# Editing a minibinder against DNA polymerase III subunit chi

The starting design is a helical minibinder of 79 residues, set against DNA polymerase III subunit chi from an unclassified Hydrogenophaga. Every structure and outcome here is a computed prediction, and none comes from an experiment.

Target sequence: MTEVAFHLNVGDTNAYACRLLRKAYLRGSKLLVCGDEHALDALDRALWLMGQGEFVPHARDSEPAHVLRRSPIVLSARETDRFDADVLVNMGSAVPAAVERFERVIELVSGGADDRQGARERWRQYKDAGLEPVAHDIAGYREA

Starting design: MSKYDEIIEKLEGNKEQLAIFLGISIYLLRKGYKEILEIFLDAALAINEKFKNNEEEKSKFYKELAKKMMEFIKEKEKQ

The predicted pose of the binder on its target:
């Protein structure tokens, strides 16, 4: 059964996502990150620039298949079958169409009112699909 | 076996070294830096052989390479 977790009140979403993705990579996970193009462009840049010698290897879904096969993390504006992943990280506004493909879904939610309302809608959609999402309050992150 | 596959096989036991190799190679491929990419692949092969029995020195080299490569990326991404 797919596990769904909401990480709420994330302050600096890019910094949080970078740490999450690196930690998951080091554990051996393969991750698909979904979000709108602007959010993914910002995350892509952050992943190249945020560490001090700590790479988080990743690719965009538009890159050739041989690059995707080499990458443990793929950023995509929409769900893709070009990359098999264990974990979905959702930074977007929609519930993934094929949520059952993943062992885990992680929802990243900022403290903004619009983001919280979108997350409440997605929570309901997961419940309607027979899943039991859990919430983790990530209070205390400051924006960089 | 390609240079990529050989290097990855030798680094699979160390996720941090593998992350550095994958990160640098994917960046160079994305930017189309084919000549630099080939130099990097040859260097990784040489370092993996040179330090095949000294994991601490191999990690030290990859960490230093990662720092230099991040400086390079920062300079290229200023525009």
């Amino acid at each position: 059964m797919t596990e769904v977790a909401f990480h709420l009140n994330v302050g600096d979403t890019n910094a949080y996502a970078c740490r999450l993705l690196r930690k998951a990579y080091l554990r051996g996970s393969k991750l698909l990150v979904c979000g709108d193009e602007h959010a993914l462009d910002a995350l892509d840049r952050a992943l190249w620039l945020m560490g001090q010698g700590e790479f988080v290897p990743h690719a965009r879904d538009s890159e050739p298949a041989h690059v995707l096969r080499r990458s443990p993390i793929v950023l995509s504006a929409r769900e893709t079958d070009r990359f098999d992943a264990d974990v979905l990280v959702n930074m977007g506004s929609a519930v993934p169409a094929a949520v059952e493909r993943f062992e885990r879904v992680i929802e990243l939610v900022s403290g903004g009112a619009d983001d919280r309302q979108g997350a409440r809608e997605r929570w309901r959609q997961y419940k309607d699909a027979g899943l039991e999402p859990v919430a983790h309050d990530i209070a205390g992150y400051r924006e960089a | 076996m390609s240079k990529y596959d050989e290097i990855i096989e030798k680094l699979e036991g160390n996720k941090e070294q593998l992350a550095i190799f994958l990160g640098i190679s994917i960046y160079l491929l994305r930017k189309g830096y084919k000549e630099i990419l080939e130099i990097f692949l040859d260097a990784a092969l040489a370092i993996n052989e040179k330090f095949k029995n000294n994991e601490e020195e191999k990690s030290k080299f990859y960490k230093e390479l990662a720092k230099k490569m991040m400086e390079f990326i920062k300079e290229k991404e200023k525009q």

The binder rests mainly on its second and fourth helices. Helix 2 runs from E16, which forms a salt bridge with target R22, past target Y25, F55 and P57, to R30, which pairs with target D44 and E63. Helix 4 lays M70, I73 and their neighbours over target W48, L49 and the loop around F55. Each mutant is built from the best design so far, called the working design, and compared with it.

## 1. A19→F/G23→L/R30→H

All three edits fall in helix 2. A19 sits against target Y25 and P57, G23 grazes target W48, F55 and P57, and R30 bridges the two target acids. The mutant scores far below the starting design, and no reliable bound arrangement emerges. Larger side chains may crowd the interface, and histidine probably cannot replace arginine's salt bridges, but these effects cannot be separated.

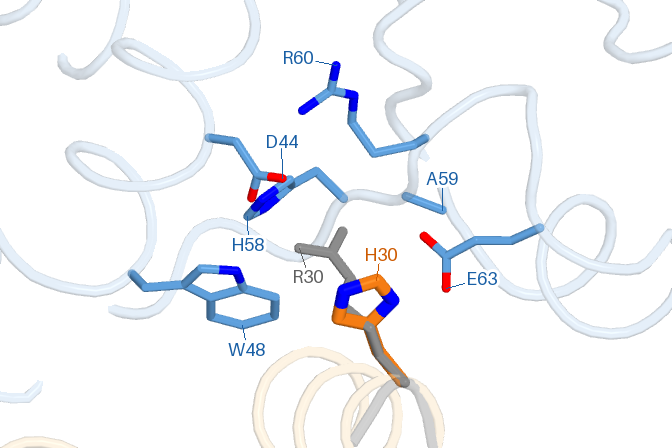
R30→H overlaid on the earlier pose, with the old side chain gray, the new one orange and target residues, including D44 and E63, blue. These views use one predicted model apiece and draw its polar contacts as dashes; the text goes by what most predictions agree on, which may be fewer bonds.

## 2. A46→P

A46, in helix 3, makes no lasting contact with the target. The edit is predicted to be harmful. Proline makes no contact either, so the cost probably comes from disturbing the helix: it lacks the backbone NH needed for helical hydrogen bonding.

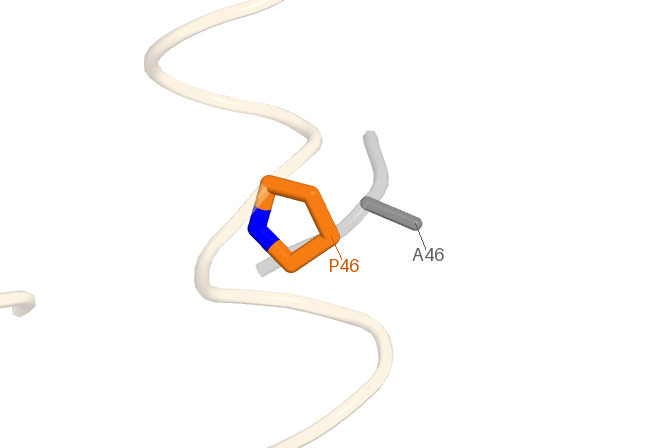
A46→P, with no target residue near enough to show.

## 3. A19→D/R30→K/D42→K

A19 hydrogen-bonds to target Y25 through its backbone, R30 pairs with target D44 and E63, and D42 lies off the interface in helix 3. Together, the edits are expected to hurt badly.

The binder shifts. D19 hydrogen-bonds to target Y25, while K30 keeps only the D44 bridge and sits near the target's like-charged R60. Binder E16 also loses target R22. The weakened charge pairing may explain the drop, though no single edit can be blamed.

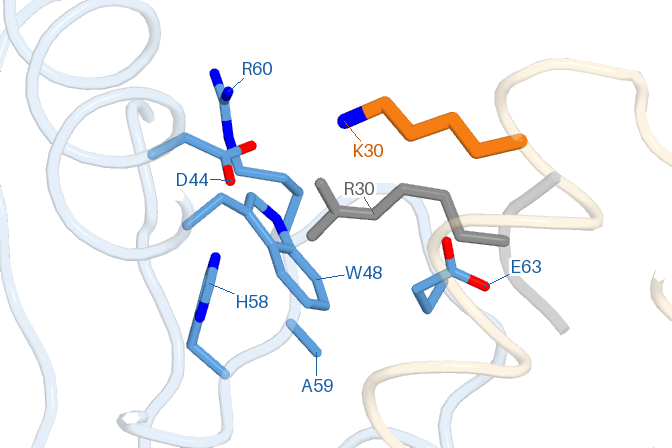
R30→K beside target D44, R60 and E63.

## 4. I20→F/I36→E/A44→I

I20 in helix 2 leans on target F55, while I36 and A44 in helix 3 have no stable target partner. This mutant scores above the starting design and becomes the working design, carrying all three edits forward.

F20 still meets target F55, and E36 and I44 remain off the interface. Binder I26 gains target R70, while a few contacts fade, including binder I73 on target F55. Pairing two aromatic rings may help, but so might changes within helix 3.

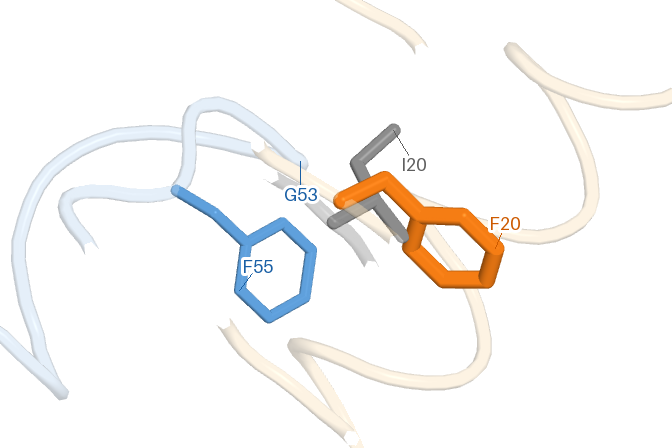
I20→F next to target G53 and F55.

## 5. R30→E

Besides its salt bridges, R30 now touches target A59 and hydrogen-bonds to the backbone of target H58. Reversing its charge is predicted to be very harmful. The binder has no dependable placement, plausibly because glutamate is repelled by target D44 and E63.

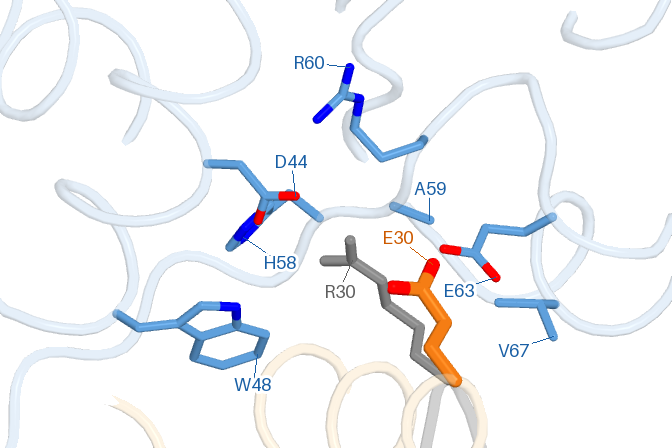
R30→E overlaid on the earlier pose, near target D44, H58 and E63.

## 6. R30→K

This edit keeps the positive charge facing target D44 and E63. The mutant scores far below the working design. Lysine retains the bridge to target D44 but loses E63, H58 and A59. Charge alone seems insufficient: arginine's broad guanidinium group can engage several partners in a way that lysine's single amine apparently cannot match here.

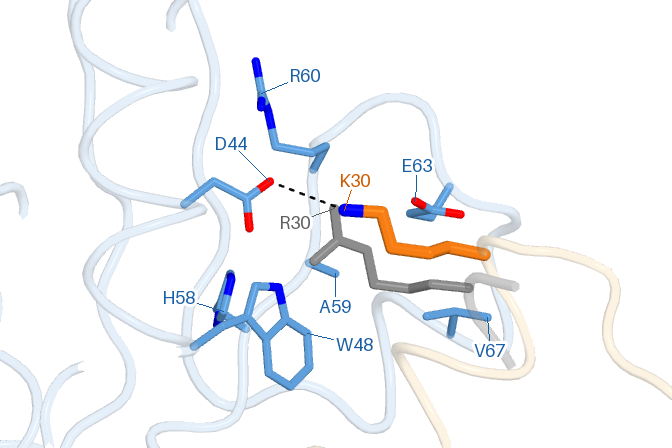
R30→K among target D44, H58, A59 and E63.

## 7. K15→Y/I26→Q/A66→N

In helix 2, K15 rests on target L26, and I26 on target R70 and S71. A66 in helix 4 brushes target G53 and F55. The combination is expected to hurt a great deal, and leaves the binder's position uncertain. Polar groups at 26 and 66 may be costly to bury, though the tyrosine could also contribute.

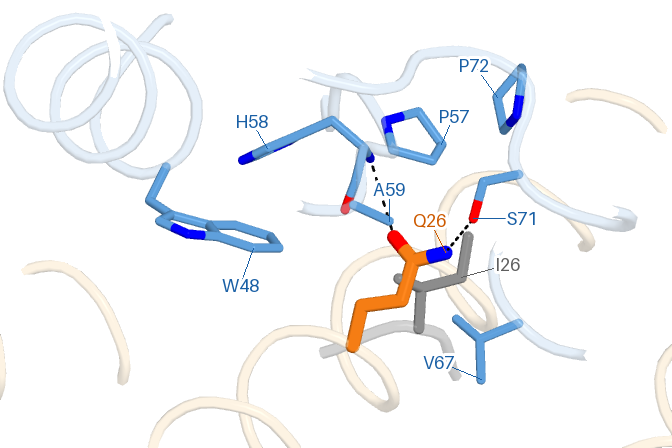
I26→Q with target P57, V67 and S71 nearby.

## 8. L29→F

L29 in helix 2 lightly touches target H66, V67 and R70. With phenylalanine there, the design scores far lower. F29 skims only H66. Binder I26 loses target R70 and binder R30 loses target A59, although K15 and A19 gain contacts at the helix's other end. The bulky ring may alter how the helix sits.

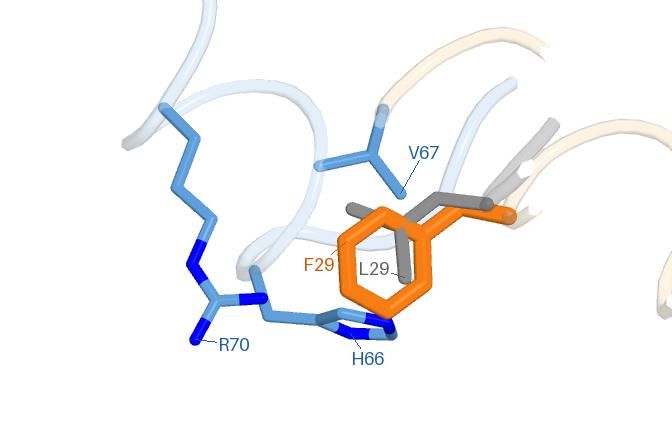
L29→F facing target H66, V67 and R70.

## 9. L29→S

The same leucine, beside target V67, now becomes small and polar. This edit is predicted to be highly harmful, and yields no trustworthy complex. Since both replacements fare poorly, leucine's shape and hydrophobicity probably matter more than its light contacts suggest, perhaps for the binder's own fold.

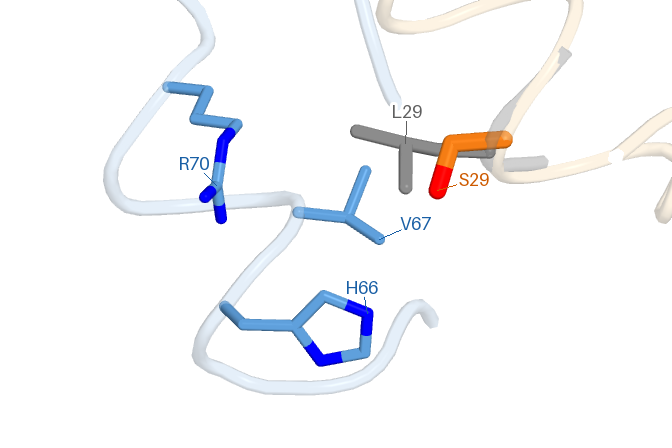
L29→S overlaid on the earlier pose, by target H66, V67 and R70.

## 10. L18→F/K67→D/K74→R

L18 in helix 2 grazes target Y25. In helix 4, K67 just reaches target G53, while K74 lies on target L49 and hydrogen-bonds to the backbone of target G51. The mutant scores far below the working design. Without a reliable model of the complex, contacts cannot show which edit is responsible.

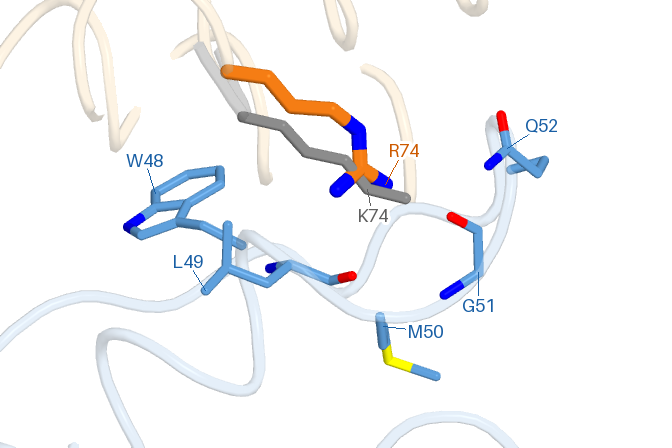
K74→R overlaid on the earlier pose, near target W48, L49 and G51.

## 11. A66→G

A66 makes only faint contact with target G53 and F55. Removing its methyl group is expected to hurt. Glycine keeps the same light contacts, so the interface offers no clear explanation. Its flexibility may make helix 4 less stable.

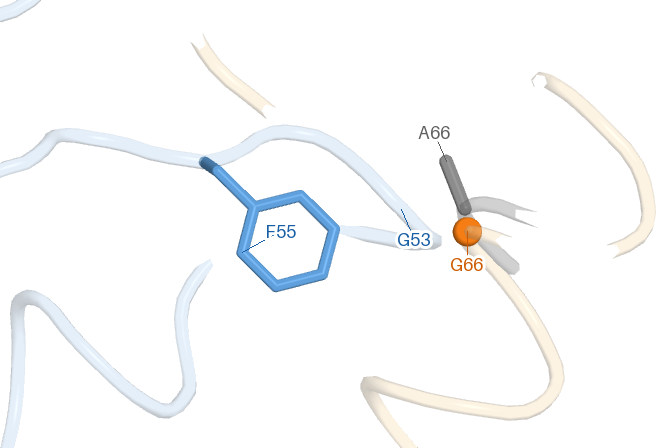
A66→G beside target G53 and F55.

## 12. E16→Y

E16, early in helix 2, forms the salt bridge with target R22. Tyrosine is predicted to be very harmful here. No well-defined binding position remains, which suggests that the charge pair anchors this end of the helix and a neutral ring cannot stand in.

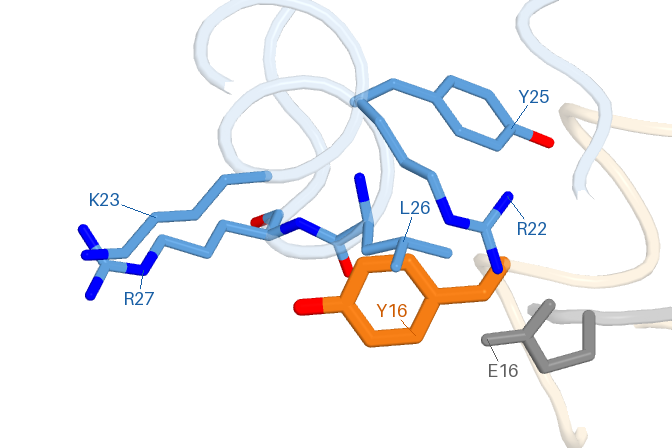
E16→Y overlaid on the earlier pose, near target R22, K23 and L26.

## 13. L18→F

This edit from mutant 10 returns alone, at a leucine that only brushes target Y25. It scores far below the working design. F18 touches Y25 just as lightly, but binder A19 loses its hydrogen bond to that tyrosine, and binder I26 and M70 lose target R70 and G53, respectively. Such scattered losses hint that the ring disturbs the binder's seating. This edit could account for mutant 10, though that does not clear the other two.

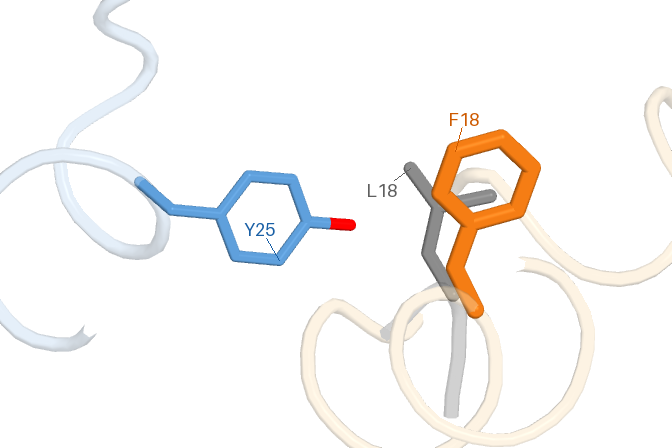
L18→F next to target Y25.

## 14. A19→V/L22→M/K67→E

A19 and L22 in helix 2 both press against target Y25, with L22 also on target P57. K67 sits at the edge of target G53. The trio is expected to hurt severely, and the binder cannot be placed with confidence. Every mutant that enlarges A19 has fared poorly, so space there may be tight, but each carries other edits too.

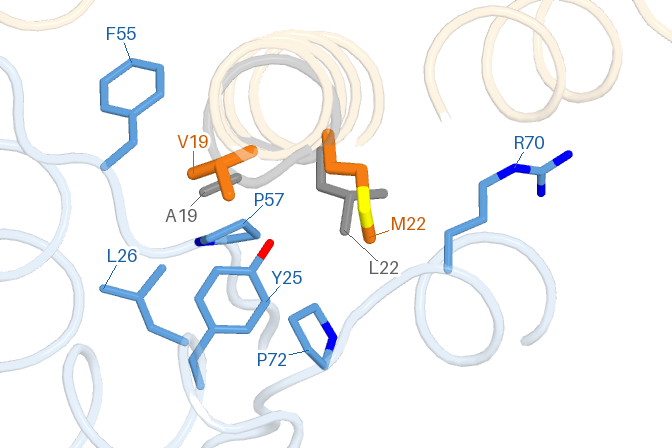
A19→V/L22→M near target Y25, F55 and P57.

## 15. L22→E

A charged side chain replaces the leucine lying against target Y25 and P57. The edit is predicted to be helpful and joins the working design.

E22 keeps the contact with target P57 and hydrogen-bonds to target Y25, which gives up its bond to the binder's A19 backbone. Binder E77 also gains contact with target W48. Glutamate probably suits this mixed surface because its methylene groups can rest on proline while its carboxylate accepts a bond from the tyrosine hydroxyl.

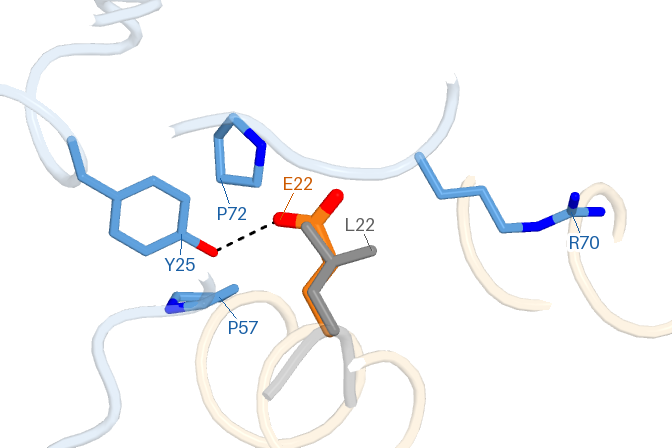
L22→E with target Y25, P57, R70 and P72.

## 16. D42→E

D42 in helix 3 has no persistent target contact. Lengthening it is predicted to be harmless but no help, so the edit is not kept. E42 likewise stays off the interface and has the same charge, which likely explains the unchanged result.

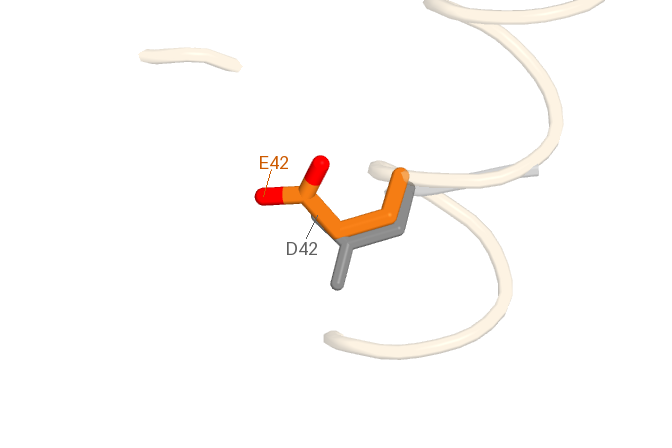
D42→E, with no target residue close enough to appear.

## The final design and what the target wants

The best design is mutant 15, which carries I20→F/L22→E/I36→E/A44→I. It scores far above the start, and its interface is predicted with confidence.

Final design: MSKYDEIIEKLEGNKEQLAFFEGISIYLLRKGYKEELEIFLDAILAINEKFKNNEEEKSKFYKELAKKMMEFIKEKEKQ

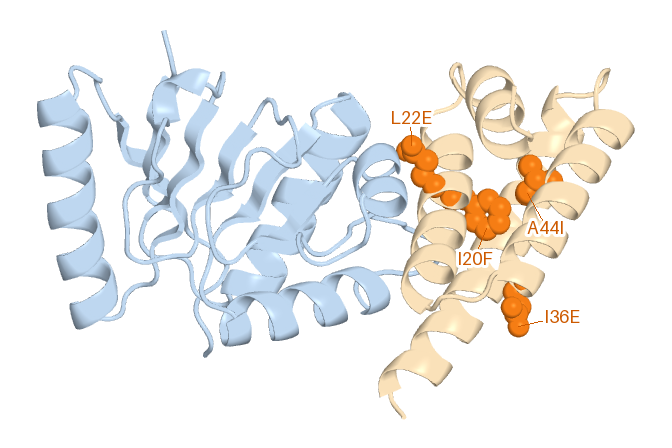
The final complex, with the target pale blue, the binder pale orange and the side chains that differ from the start as orange spheres.

The predictions favor a helix 2 held by charge pairs at both ends: glutamate at 16 for target R22, and specifically arginine at 30 for target D44, E63 and the H58 backbone. Between them, they prefer glutamate to leucine at 22, where it can hydrogen-bond to target Y25 while touching P57. Hydrophobic side chains cover the target's other exposed rings, with binder F20, I24 and M70 on F55, and binder Y27 and I73 on W48. The benefit of F20 is never separated from that of E36 and I44.

The predictions also favor keeping leucine at 18 and 29 and alanine at 66, despite their light contacts, and more tentatively alanine at 19. They argue against replacing either charged anchor, putting phenylalanine at 18 or 29 or serine at 29, and introducing proline at 46 or glycine at 66, where the helices themselves may suffer.